# Editing a minibinder against a DUF4348 protein from Segatella oulorum

The binder covers two short helical stretches of a DUF4348 domain-containing protein from Segatella oulorum, along with nearby loops and the end of the chain. This surface is rich in aspartates, with hydrophobic and aromatic side chains exposed among them. All structures and outcomes here are model predictions, so experiments could show different effects on binding.

Target sequence: MRFYFIWVCFTLFFACSENRQPIQKNIRKKTEVPNHSNMLQDESFKVFVKKFHSDKHFMESRIAKIVTGFNSDDHIVDDTITGAYKWDKQDIIFYMREVNDAYKSIKYIKKYTMLSAKEQEEYIYIPDSGCFYKCIFQFNEKWYLIGFIVNRL

Starting binder, 68 residues: SMHEVVIRVIRESLGDRPGDEARRLLEAARGNQAASRAVVRAFASLLSPSQKRYLLEEGRAYRRAAAA

Predicted structure:
Amino acid sequence: MRFYFIWVCFTLFFACSENRQPIQKNIRKKTEVPNHSNMLQDESFKVFVKKFHSDKHFMESRIAKIVTGFNSDDHIVDDTITGAYKWDKQDIIFYMREVNDAYKSIKYIKKYTMLSAKEQEEYIYIPDSGCFYKCIFQFNEKWYLIGFIVNRL
Amino acid sequence: SMHEVVIRVIRESLGDRPGDEARRLLEAARGNQAASRAVVRAFASLLSPSQKRYLLEEGRAYRRAAAA
């Protein structure tokens, strides 16, 4: 059961305070070690997330085997569904087109929260609306999508 | 479209009159996402659990085809 991701996603829902600045914690240690260590640099989240939303084939290669979250389109059909929604990869690809448009749109705010050293939450929303998307990325040698929320009122 | 999937399932599940009404309301709500979603929710509330499952499956099939 992936209740951890569900609880994190739901407890942060509608917390739209614009006074708070997320603490963006870069891993500031750029290790300049001789020669051989440079080949093993960890993938930057900033570089990853930008490519994830701009390159369809790259995005498809970074969807984890199991992705959980929420799909409001299915929920309005059957609101008795509880627990984590298990995403099919093709459904993720279908909805990611509009998420990518939202990511590029000046109308949407993008907020990033470090859930742990290896987990980042991307929150894409319009202020004072019930419409938003969340992507939860996990680092495991590379960054992968492991959580996905599509919320349309 | 996804609305055509909804209309078809409502017609198959509840009959021609509910199907015609669903079409009329969804066409009237075109371009208004909140109104469209309210119509879908209202008609889905009339479905049995197995009919809801069928609608979800047909919606998923549509999205899979559209993603290809």
């Amino acid at each position: 059961m992936r209740f951890y991701f569900i609880w994190v996603c739901f407890t942060l829902f509608f917390a739209c305070s614009e006074n708070r600045q997320p603490i963006q914690k870069n891993i500031r240690k750029k290790t300049e070690v001789p020669n051989h260590s440079n080949m093993l640099q960890d993938e930057s989240f900033k570089v990853f997330v930008k490519k994830f939303h701009s390159d369809k084939h790259f995005m498809e290669s970074r969807i984890a085997k199991i992705v959980t979250g929420f799909n409001s389109d299915d929920h309005i059909v059957d609101d008795t569904i509880t627990g984590a929604y298990k995403w099919d990869k093709q459904d993720i690809i279908f909805y990611m087109r509009e998420v990518n448009d939202a990511y590029k749109s000046i109308k949407y705010i993008k907020k990033y929260t470090m859930l742990s050293a290896k987990e980042q939450e991307e929150y894409i929303y319009i202020p004072d609306s019930g419409c938003f998307y969340k992507c939860i990325f996990q680092f495991n040698e590379k960054w992968y999508l492991i959580g996905f929320i599509v919320n349309r009122l | 479209s996804m609305h055509e999937v909804v209309i078809r399932v409502i017609r198959e599940s509840l009959g021609d009159r509910p199907g015609d009404e669903a079409r009329r309301l969804l066409e009237a709500a075109r371009g208004n996402q909140a109104a469209s979603r309210a119509v879908v929710r209202a008609f889905a509330s009339l479905l049995s659990p197995s009919q809801k499952r069928y609608l979800l499956e047909e919606g998923r099939a549509y999205r899979r085809a559209a993603a290809a």

The binder meets the target through helices 3 and 4. Helix 3 lies against the target's Ile76, Val77 and Arg152, while helix 4 runs from the target's Val77 past Asp74 and Asp91 to Phe94. Each variant is built from and compared with the reference, the best design so far, which is initially the starting binder. All edits are in the binder.

## p.Arg37Leu + p.Arg64Lys

This variant ranks far worse. In the reference, Arg37 on helix 3 forms a salt bridge with the target's Asp73, hydrogen-bonds to Ser72 and the backbone of Arg152 and Leu153, and rests against Ile76. Arg64 on helix 4 pairs with the target's Asp88. Leucine cannot make the polar contacts, whereas lysine at least keeps the charge. The variant has no reliable docking arrangement, and the two effects cannot be separated.

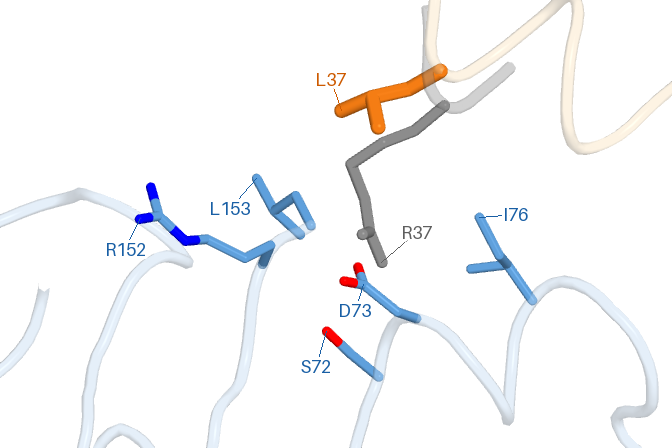
The p.Arg37Leu edit is overlaid on the reference pose near target Ser72, Asp73, Ile76, Arg152 and Leu153, with the old side chain gray, the new one orange and target residues blue. Each close-up shows one of several predicted models, with close polar atoms joined by dashes; some don't hold up in repeat predictions, and the text doesn't count them.

## p.Gln33Met + p.Ala67Glu

The pair ranks far below the reference. Gln33 on helix 3 leans on the target's Arg152, and Ala67, near the end of helix 4, sits against its Gln90, Ile93 and Phe94. The variant cannot be placed with confidence. A negative charge beside hydrophobic residues on an acidic surface is a plausible cause, although losing the amide at position 33 could also matter.

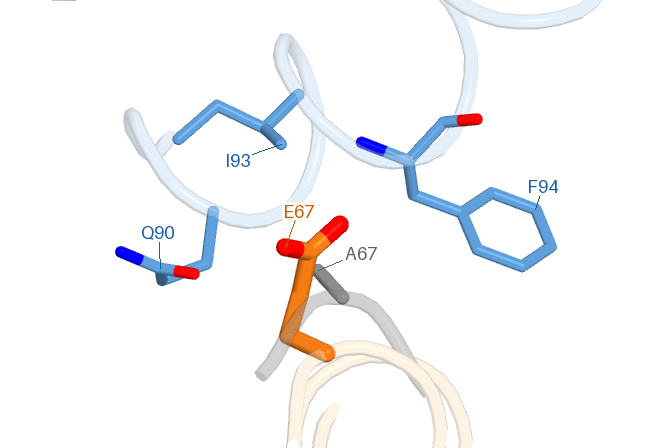
The p.Ala67Glu edit is overlaid on the reference pose beside target Gln90, Ile93 and Phe94.

## p.Lys52Arg + p.Arg63Glu

These edits are predicted to impair binding severely. Both sit on helix 4, where Lys52 lies against the target's Val77 and Asp78. Arg63 forms salt bridges with the target's Asp74 and Asp91 and also contacts Phe94 and Tyr95. No dependable pose emerges. Glutamate would face the aspartates with a like charge, making it the likelier culprit, but it is not tested alone.

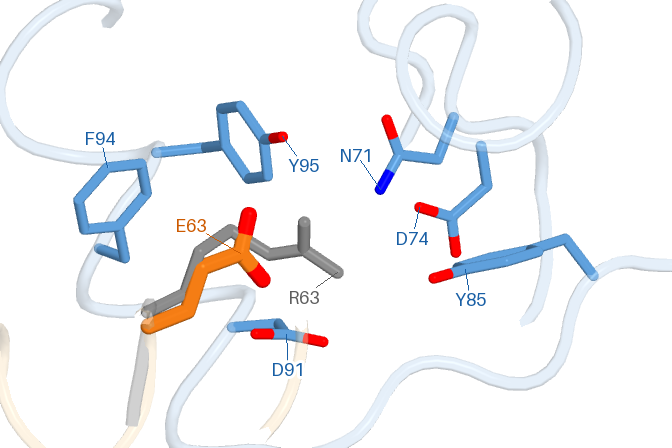
The p.Arg63Glu edit is superimposed on the reference pose among target Asp74, Asp91, Phe94 and Tyr95.

## p.Arg37Leu + p.Leu55Asn

The variant ranks far lower. The binder shifts, and Leu37 trades arginine's polar network for contacts with the target's Phe70, His75, Ile76 and Leu153. Position 55 on helix 4 leaves the target's Val77 for Tyr4, and the binder's Ala44 also loses Val77. Helix 1 now touches the target. Asparagine is a poor partner for valine, which may help dislodge the binder, but either edit could drive the move.

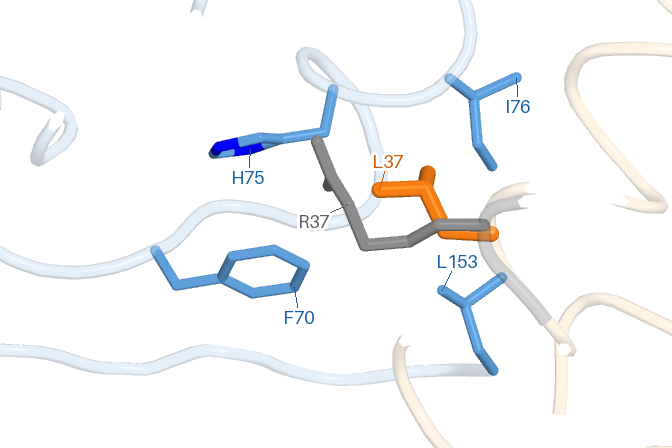
The p.Arg37Leu edit appears near target Phe70, His75, Ile76 and Leu153, with the reference binder overlaid on the new pose.

## p.Arg60Gln + p.Arg63Tyr

Together these edits rank far worse, and the binder's placement becomes uncertain. Both arginines project from helix 4 to pair with the target's Asp74, and Arg63 also reaches Asp91. Glutamine and tyrosine can form hydrogen bonds but carry no positive charge, which this acidic patch probably needs.

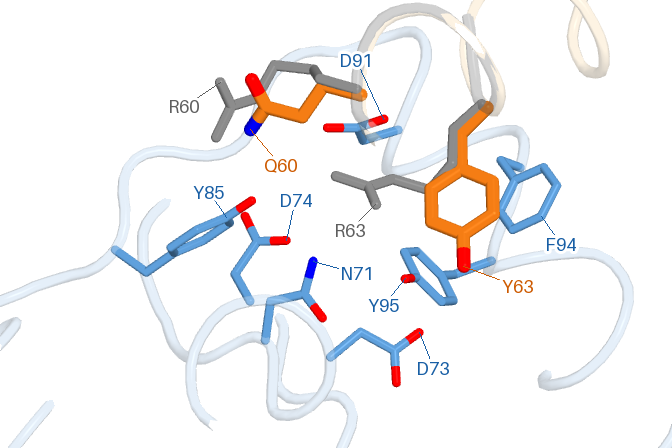
The p.Arg60Gln + p.Arg63Tyr edits are overlaid on the reference pose near target Asp74, Asp91, Phe94 and Tyr95.

## p.Lys52Leu

This single edit is predicted to impair binding greatly, and it leaves no trustworthy pose. Lys52 contacts the target's Val77 and Asp78, though without a defined salt bridge. Leucine could suit the valine but offers the aspartate nothing. The inference is that lysine's combination of a slender carbon chain and a charged tip fits this boundary between greasy and acidic surface.

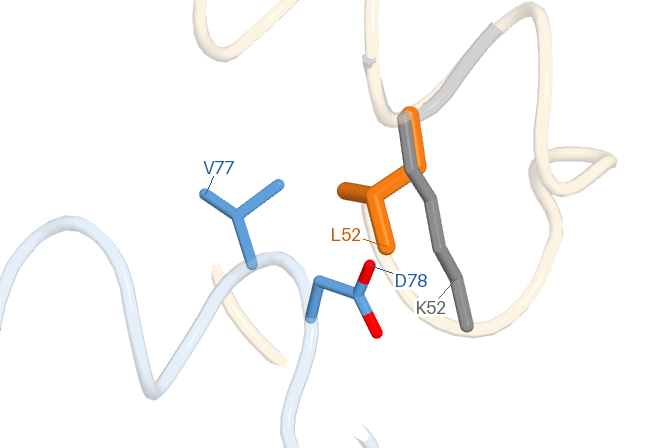
The p.Lys52Leu edit is superimposed on the reference pose beside target Val77 and Asp78.

## p.Arg41Lys + p.Ala44Ser

This variant ranks better and becomes the reference. On helix 3, Arg41 only grazes the target's Ile76 and Asp79, and Lys41 brushes Ile76 alone. Ser44 rests on the target's Val77, as alanine does. The edits preserve a positive charge and a small side chain, respectively. The contacts do not explain the gain, and neither edit can be credited alone.

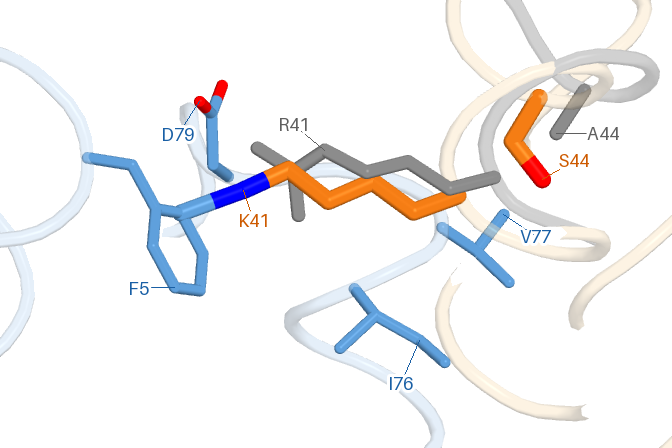
The p.Arg41Lys + p.Ala44Ser edits are shown with target Phe5, Ile76, Val77 and Asp79.

## p.Val6Met

The edit ranks higher and is carried forward with Lys41 and Ser44. Position 6 lies on helix 1, and neither residue makes a lasting contact with the target. Methionine favors helices more than valine does and might fit better within the binder, but that explanation is conjecture.

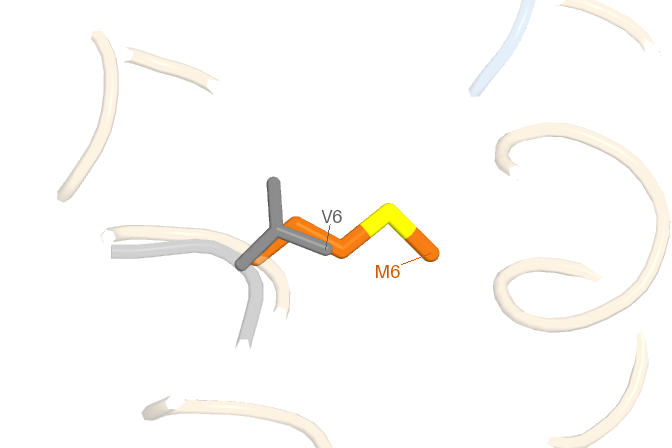
The p.Val6Met edit is shown with no target residue close enough to draw.

## p.Met2Gln

The variant ranks far worse. Met2, at the start of helix 1, has no consistent target contact, whereas Gln2 hydrogen-bonds to the target's Asp73 and Tyr95 in a shifted pose. The new bonds may come at the expense of a better overall fit, so gaining contacts is not by itself evidence of improvement.

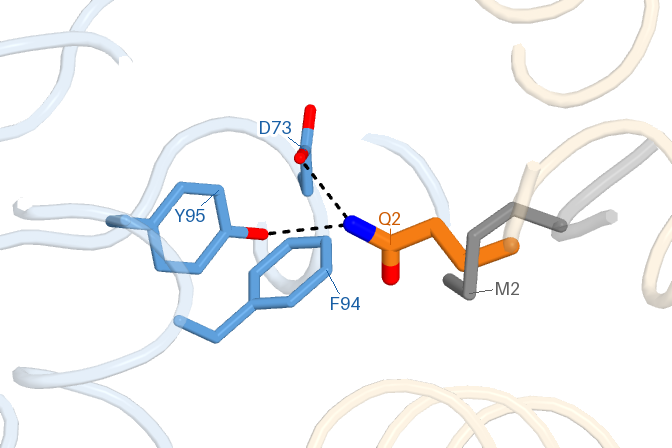
The p.Met2Gln edit appears near target Asp73, Phe94 and Tyr95, with the reference binder overlaid on the new pose.

## p.His3Tyr + p.Ala66Met

This pair ranks about level with the reference and is not kept. His3 on helix 1 makes no regular target contact, but Tyr3 hydrogen-bonds to the target's Asp73 and Arg152, and the binder's Met2 also touches Asp73. On helix 4, Met66 retains alanine's contact with the target's Phe94 and adds a backbone hydrogen bond to Arg97. The larger side chains are accommodated without a net benefit.

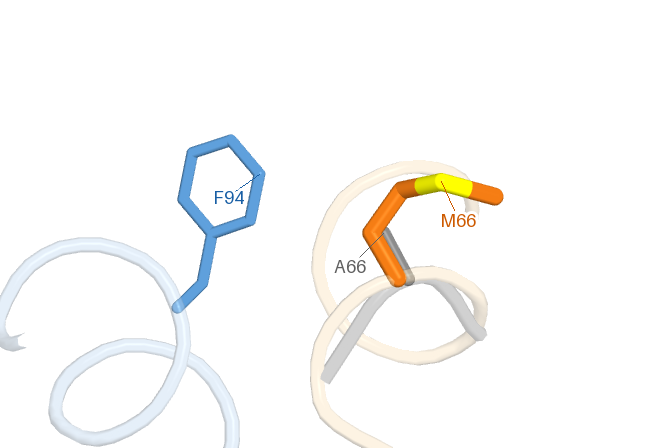
The p.Ala66Met edit is shown beside target Phe94.

## p.Ala34Tyr + p.Ala66Val

Here predicted binding is greatly impaired. Ala34 on helix 3 just reaches the target's Leu153, while Tyr34 meets its Phe13 as the pose changes. Val66 still touches the target's Phe94. However, the binder's Arg37 loses Ile76 and approaches the like charge of Arg152, Lys52 loses Asp78, and Arg63 no longer lies against Asp91. Tyrosine's bulk or valine's branching close to the backbone may disturb the fit.

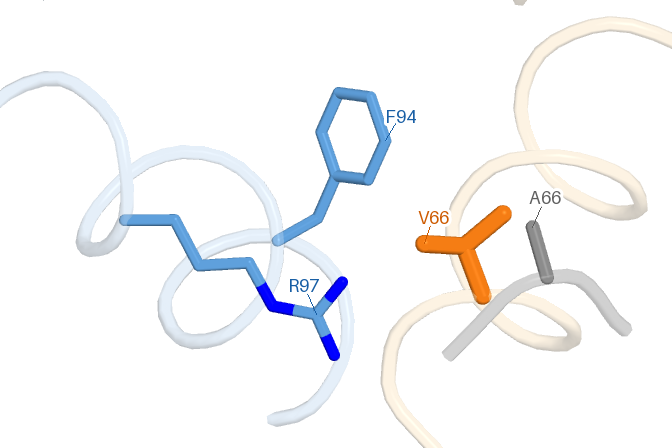
The p.Ala66Val edit appears beside target Phe94 and Arg97, with the reference binder overlaid on the new pose.

## p.Arg37Met + p.Ala67Gln

The combination ranks far lower. Met37 keeps arginine's contacts with the target's Ile76, Arg152 and Leu153 but loses the hydrogen bonds to the backbone of the last two. Gln67 stays against the target's Ile93 and Phe94 and gains a hydrogen bond to the backbone of Gln90. The binder also shifts, bringing helix 1 to the target's Asp73 and breaking the salt bridge from its own Arg60 to Asp74. The polar losses may outweigh the gains.

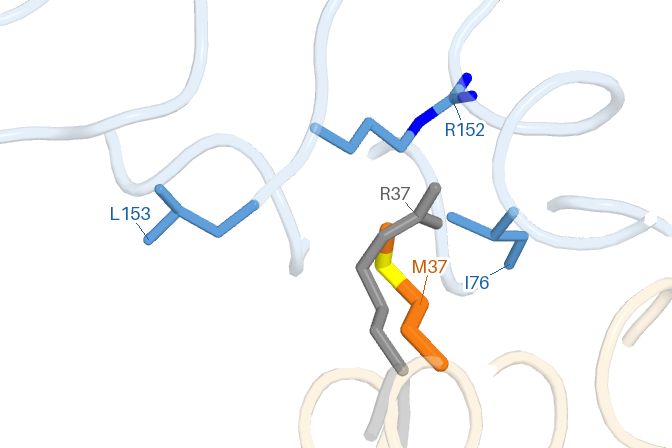
The p.Arg37Met edit appears near target Ile76, Arg152 and Leu153, with the reference binder overlaid on the new pose.

## p.Leu55Val

This edit ranks worse. Val55 still touches the target's Val77, but it is shorter than leucine and less suited to a helix, so it probably covers that residue less well. Elsewhere, the binder's Met2 meets the target's Asp73, and its Arg37 comes close to the positively charged Arg152. Hydrophobic character alone seems insufficient at position 55.

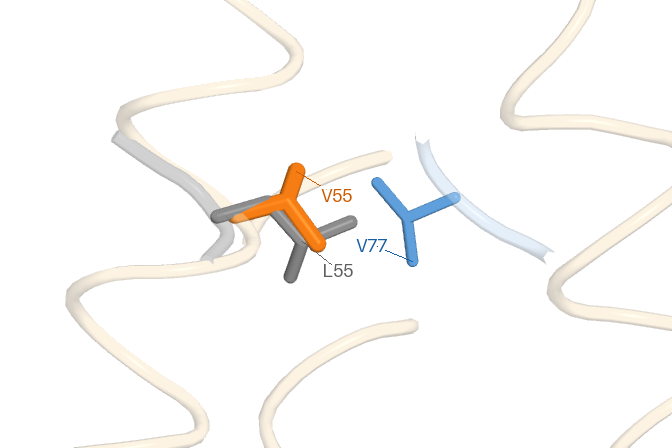
The p.Leu55Val edit is shown against target Val77.

## p.Lys41Gly + p.Arg63Val

The variant falls far down the ranking, with no convincing placement on the target. Glycine removes the side chain that Lys41 lays on the target's Ile76 and may loosen helix 3. Valine at position 63 cannot form salt bridges with the target's Asp74 and Asp91. Either loss could contribute.

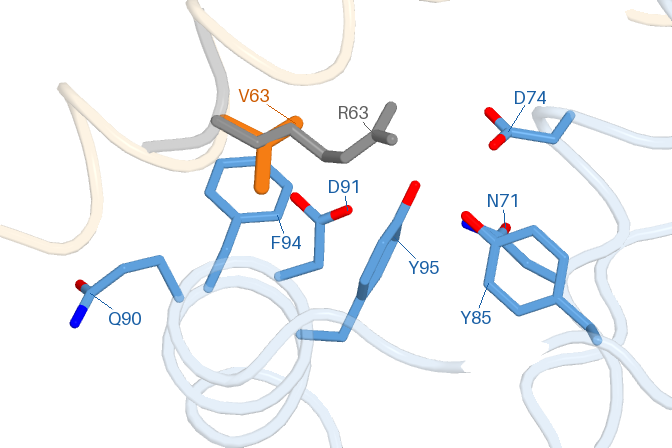
The p.Arg63Val edit is overlaid on the reference pose among target Asp74, Asp91, Phe94 and Tyr95.

## p.Ala34Gln + p.Lys52Leu

These edits rank far worse, and the docking is unresolved. Ala34 has only a marginal contact with the target's Leu153, while Lys52 spans its Val77 and Asp78. Leucine at position 52 already has this effect alone in an earlier reference, so the result says little about glutamine at position 34.

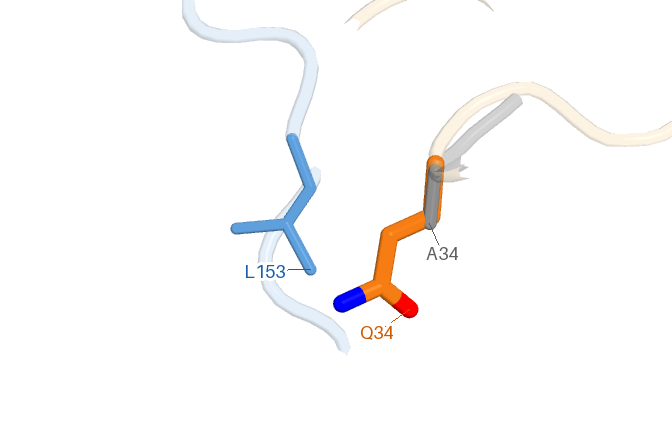
The p.Ala34Gln edit is superimposed on the reference pose beside target Leu153.

## p.Lys52Gln + p.Arg63Glu

A large impairment of binding is predicted for this pair, which yields no reliable pose. Gln52 removes the positive charge beside the target's Asp78, and Glu63 puts a negative one where arginine pairs with Asp74 and Asp91. Glu63 fares similarly alongside Arg52, which is consistent with repulsion at position 63, although both variants also give up Lys52.

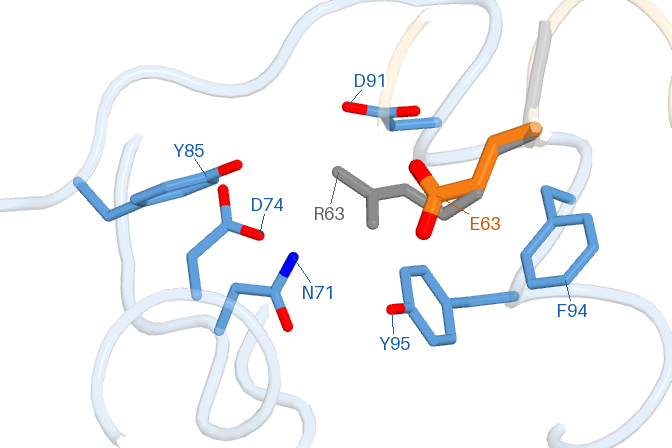
The p.Arg63Glu edit is overlaid on the reference pose near target Asp74, Asp91, Phe94 and Tyr95.

## p.Arg37Gln + p.Ala67Asn

This variant ranks better and becomes the reference. Gln37 gives up arginine's hydrogen bonds to the backbone of the target's Arg152 and Leu153, and only skims Asp73, Ile76 and Arg152. Asn67 keeps the contacts with the target's Ile93 and Phe94 while adding hydrogen bonds to Gln90, including its backbone, and to Arg97.

A short, neutral amide may suit this polar rim, and glutamine at position 37 avoids a like charge near Arg152. Neither edit is isolated, but the pair shows that the hydrogen bonds of Arg37 are dispensable in this setting, so their loss is unlikely to be the whole explanation for the Leu37 and Met37 variants.

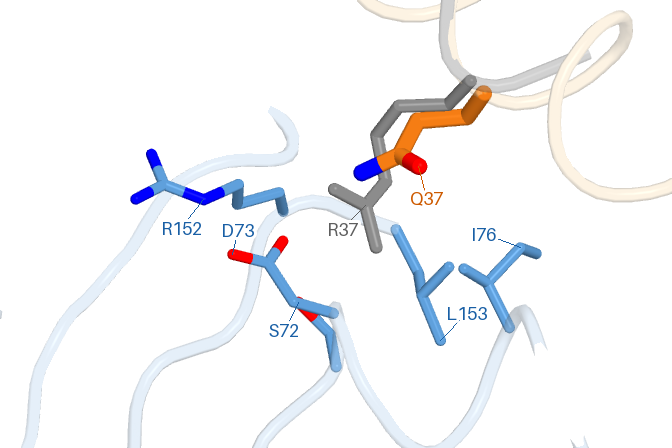
The p.Arg37Gln edit is shown with target Ser72, Asp73, Ile76, Arg152 and Leu153.

## The resulting design

The best design carries p.Val6Met + p.Arg37Gln + p.Arg41Lys + p.Ala44Ser + p.Ala67Asn. It ranks far better than the starting binder, and its interface is predicted with confidence.

Final binder: SMHEVMIRVIRESLGDRPGDEARRLLEAARGNQAASQAVVKAFSSLLSPSQKRYLLEEGRAYRRAANA

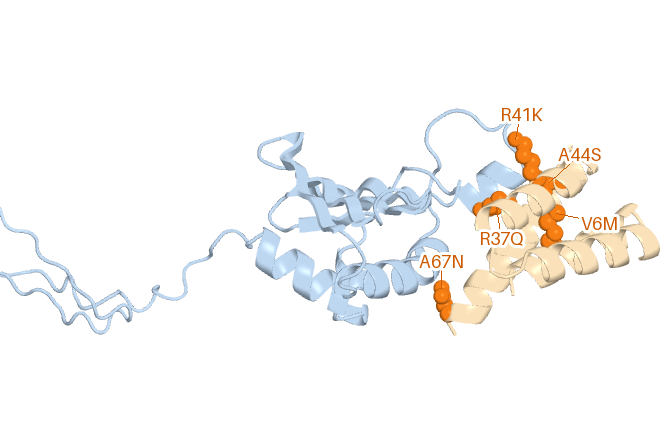
The whole final complex shows the target in pale blue, the binder in pale orange and the side chains that differ from the start as orange spheres.

## What the predictions favor on this target

The predictions favor a positively charged helix 4, with Arg60 and Arg63 facing the target's Asp74, Arg63 also reaching Asp91, and Arg64 paired with Asp88. Every variant lacking one of these arginines ranks far worse, though each includes a second edit. The evidence is more direct for Lys52 beside the target's Val77 and Asp78, where leucine alone is strongly disfavored.

The target's Ile76 and Val77 are covered by the binder's Val40, Lys41, Ser44, Leu55 and Leu56, with leucine preferred over valine at position 55. The target's Phe94 is met by Tyr62, Arg63, Asn67 and position 66, where alanine suffices. At the edges, the favored design uses neutral amides: Gln33 hydrogen-bonds to the backbone of the target's Arg152, Gln37 sits lightly nearby, and Asn67 reaches Gln90 and Arg97. Away from the interface, methionine is favored at positions 2 and 6.

The predictions argue against removing positive charge from helix 4 and, less directly, against glutamate at positions 63 or 67 and hydrophobic replacements at position 37. They also discourage edits that gain local contacts while moving the binder, since every variant with a shifted pose ranks far lower.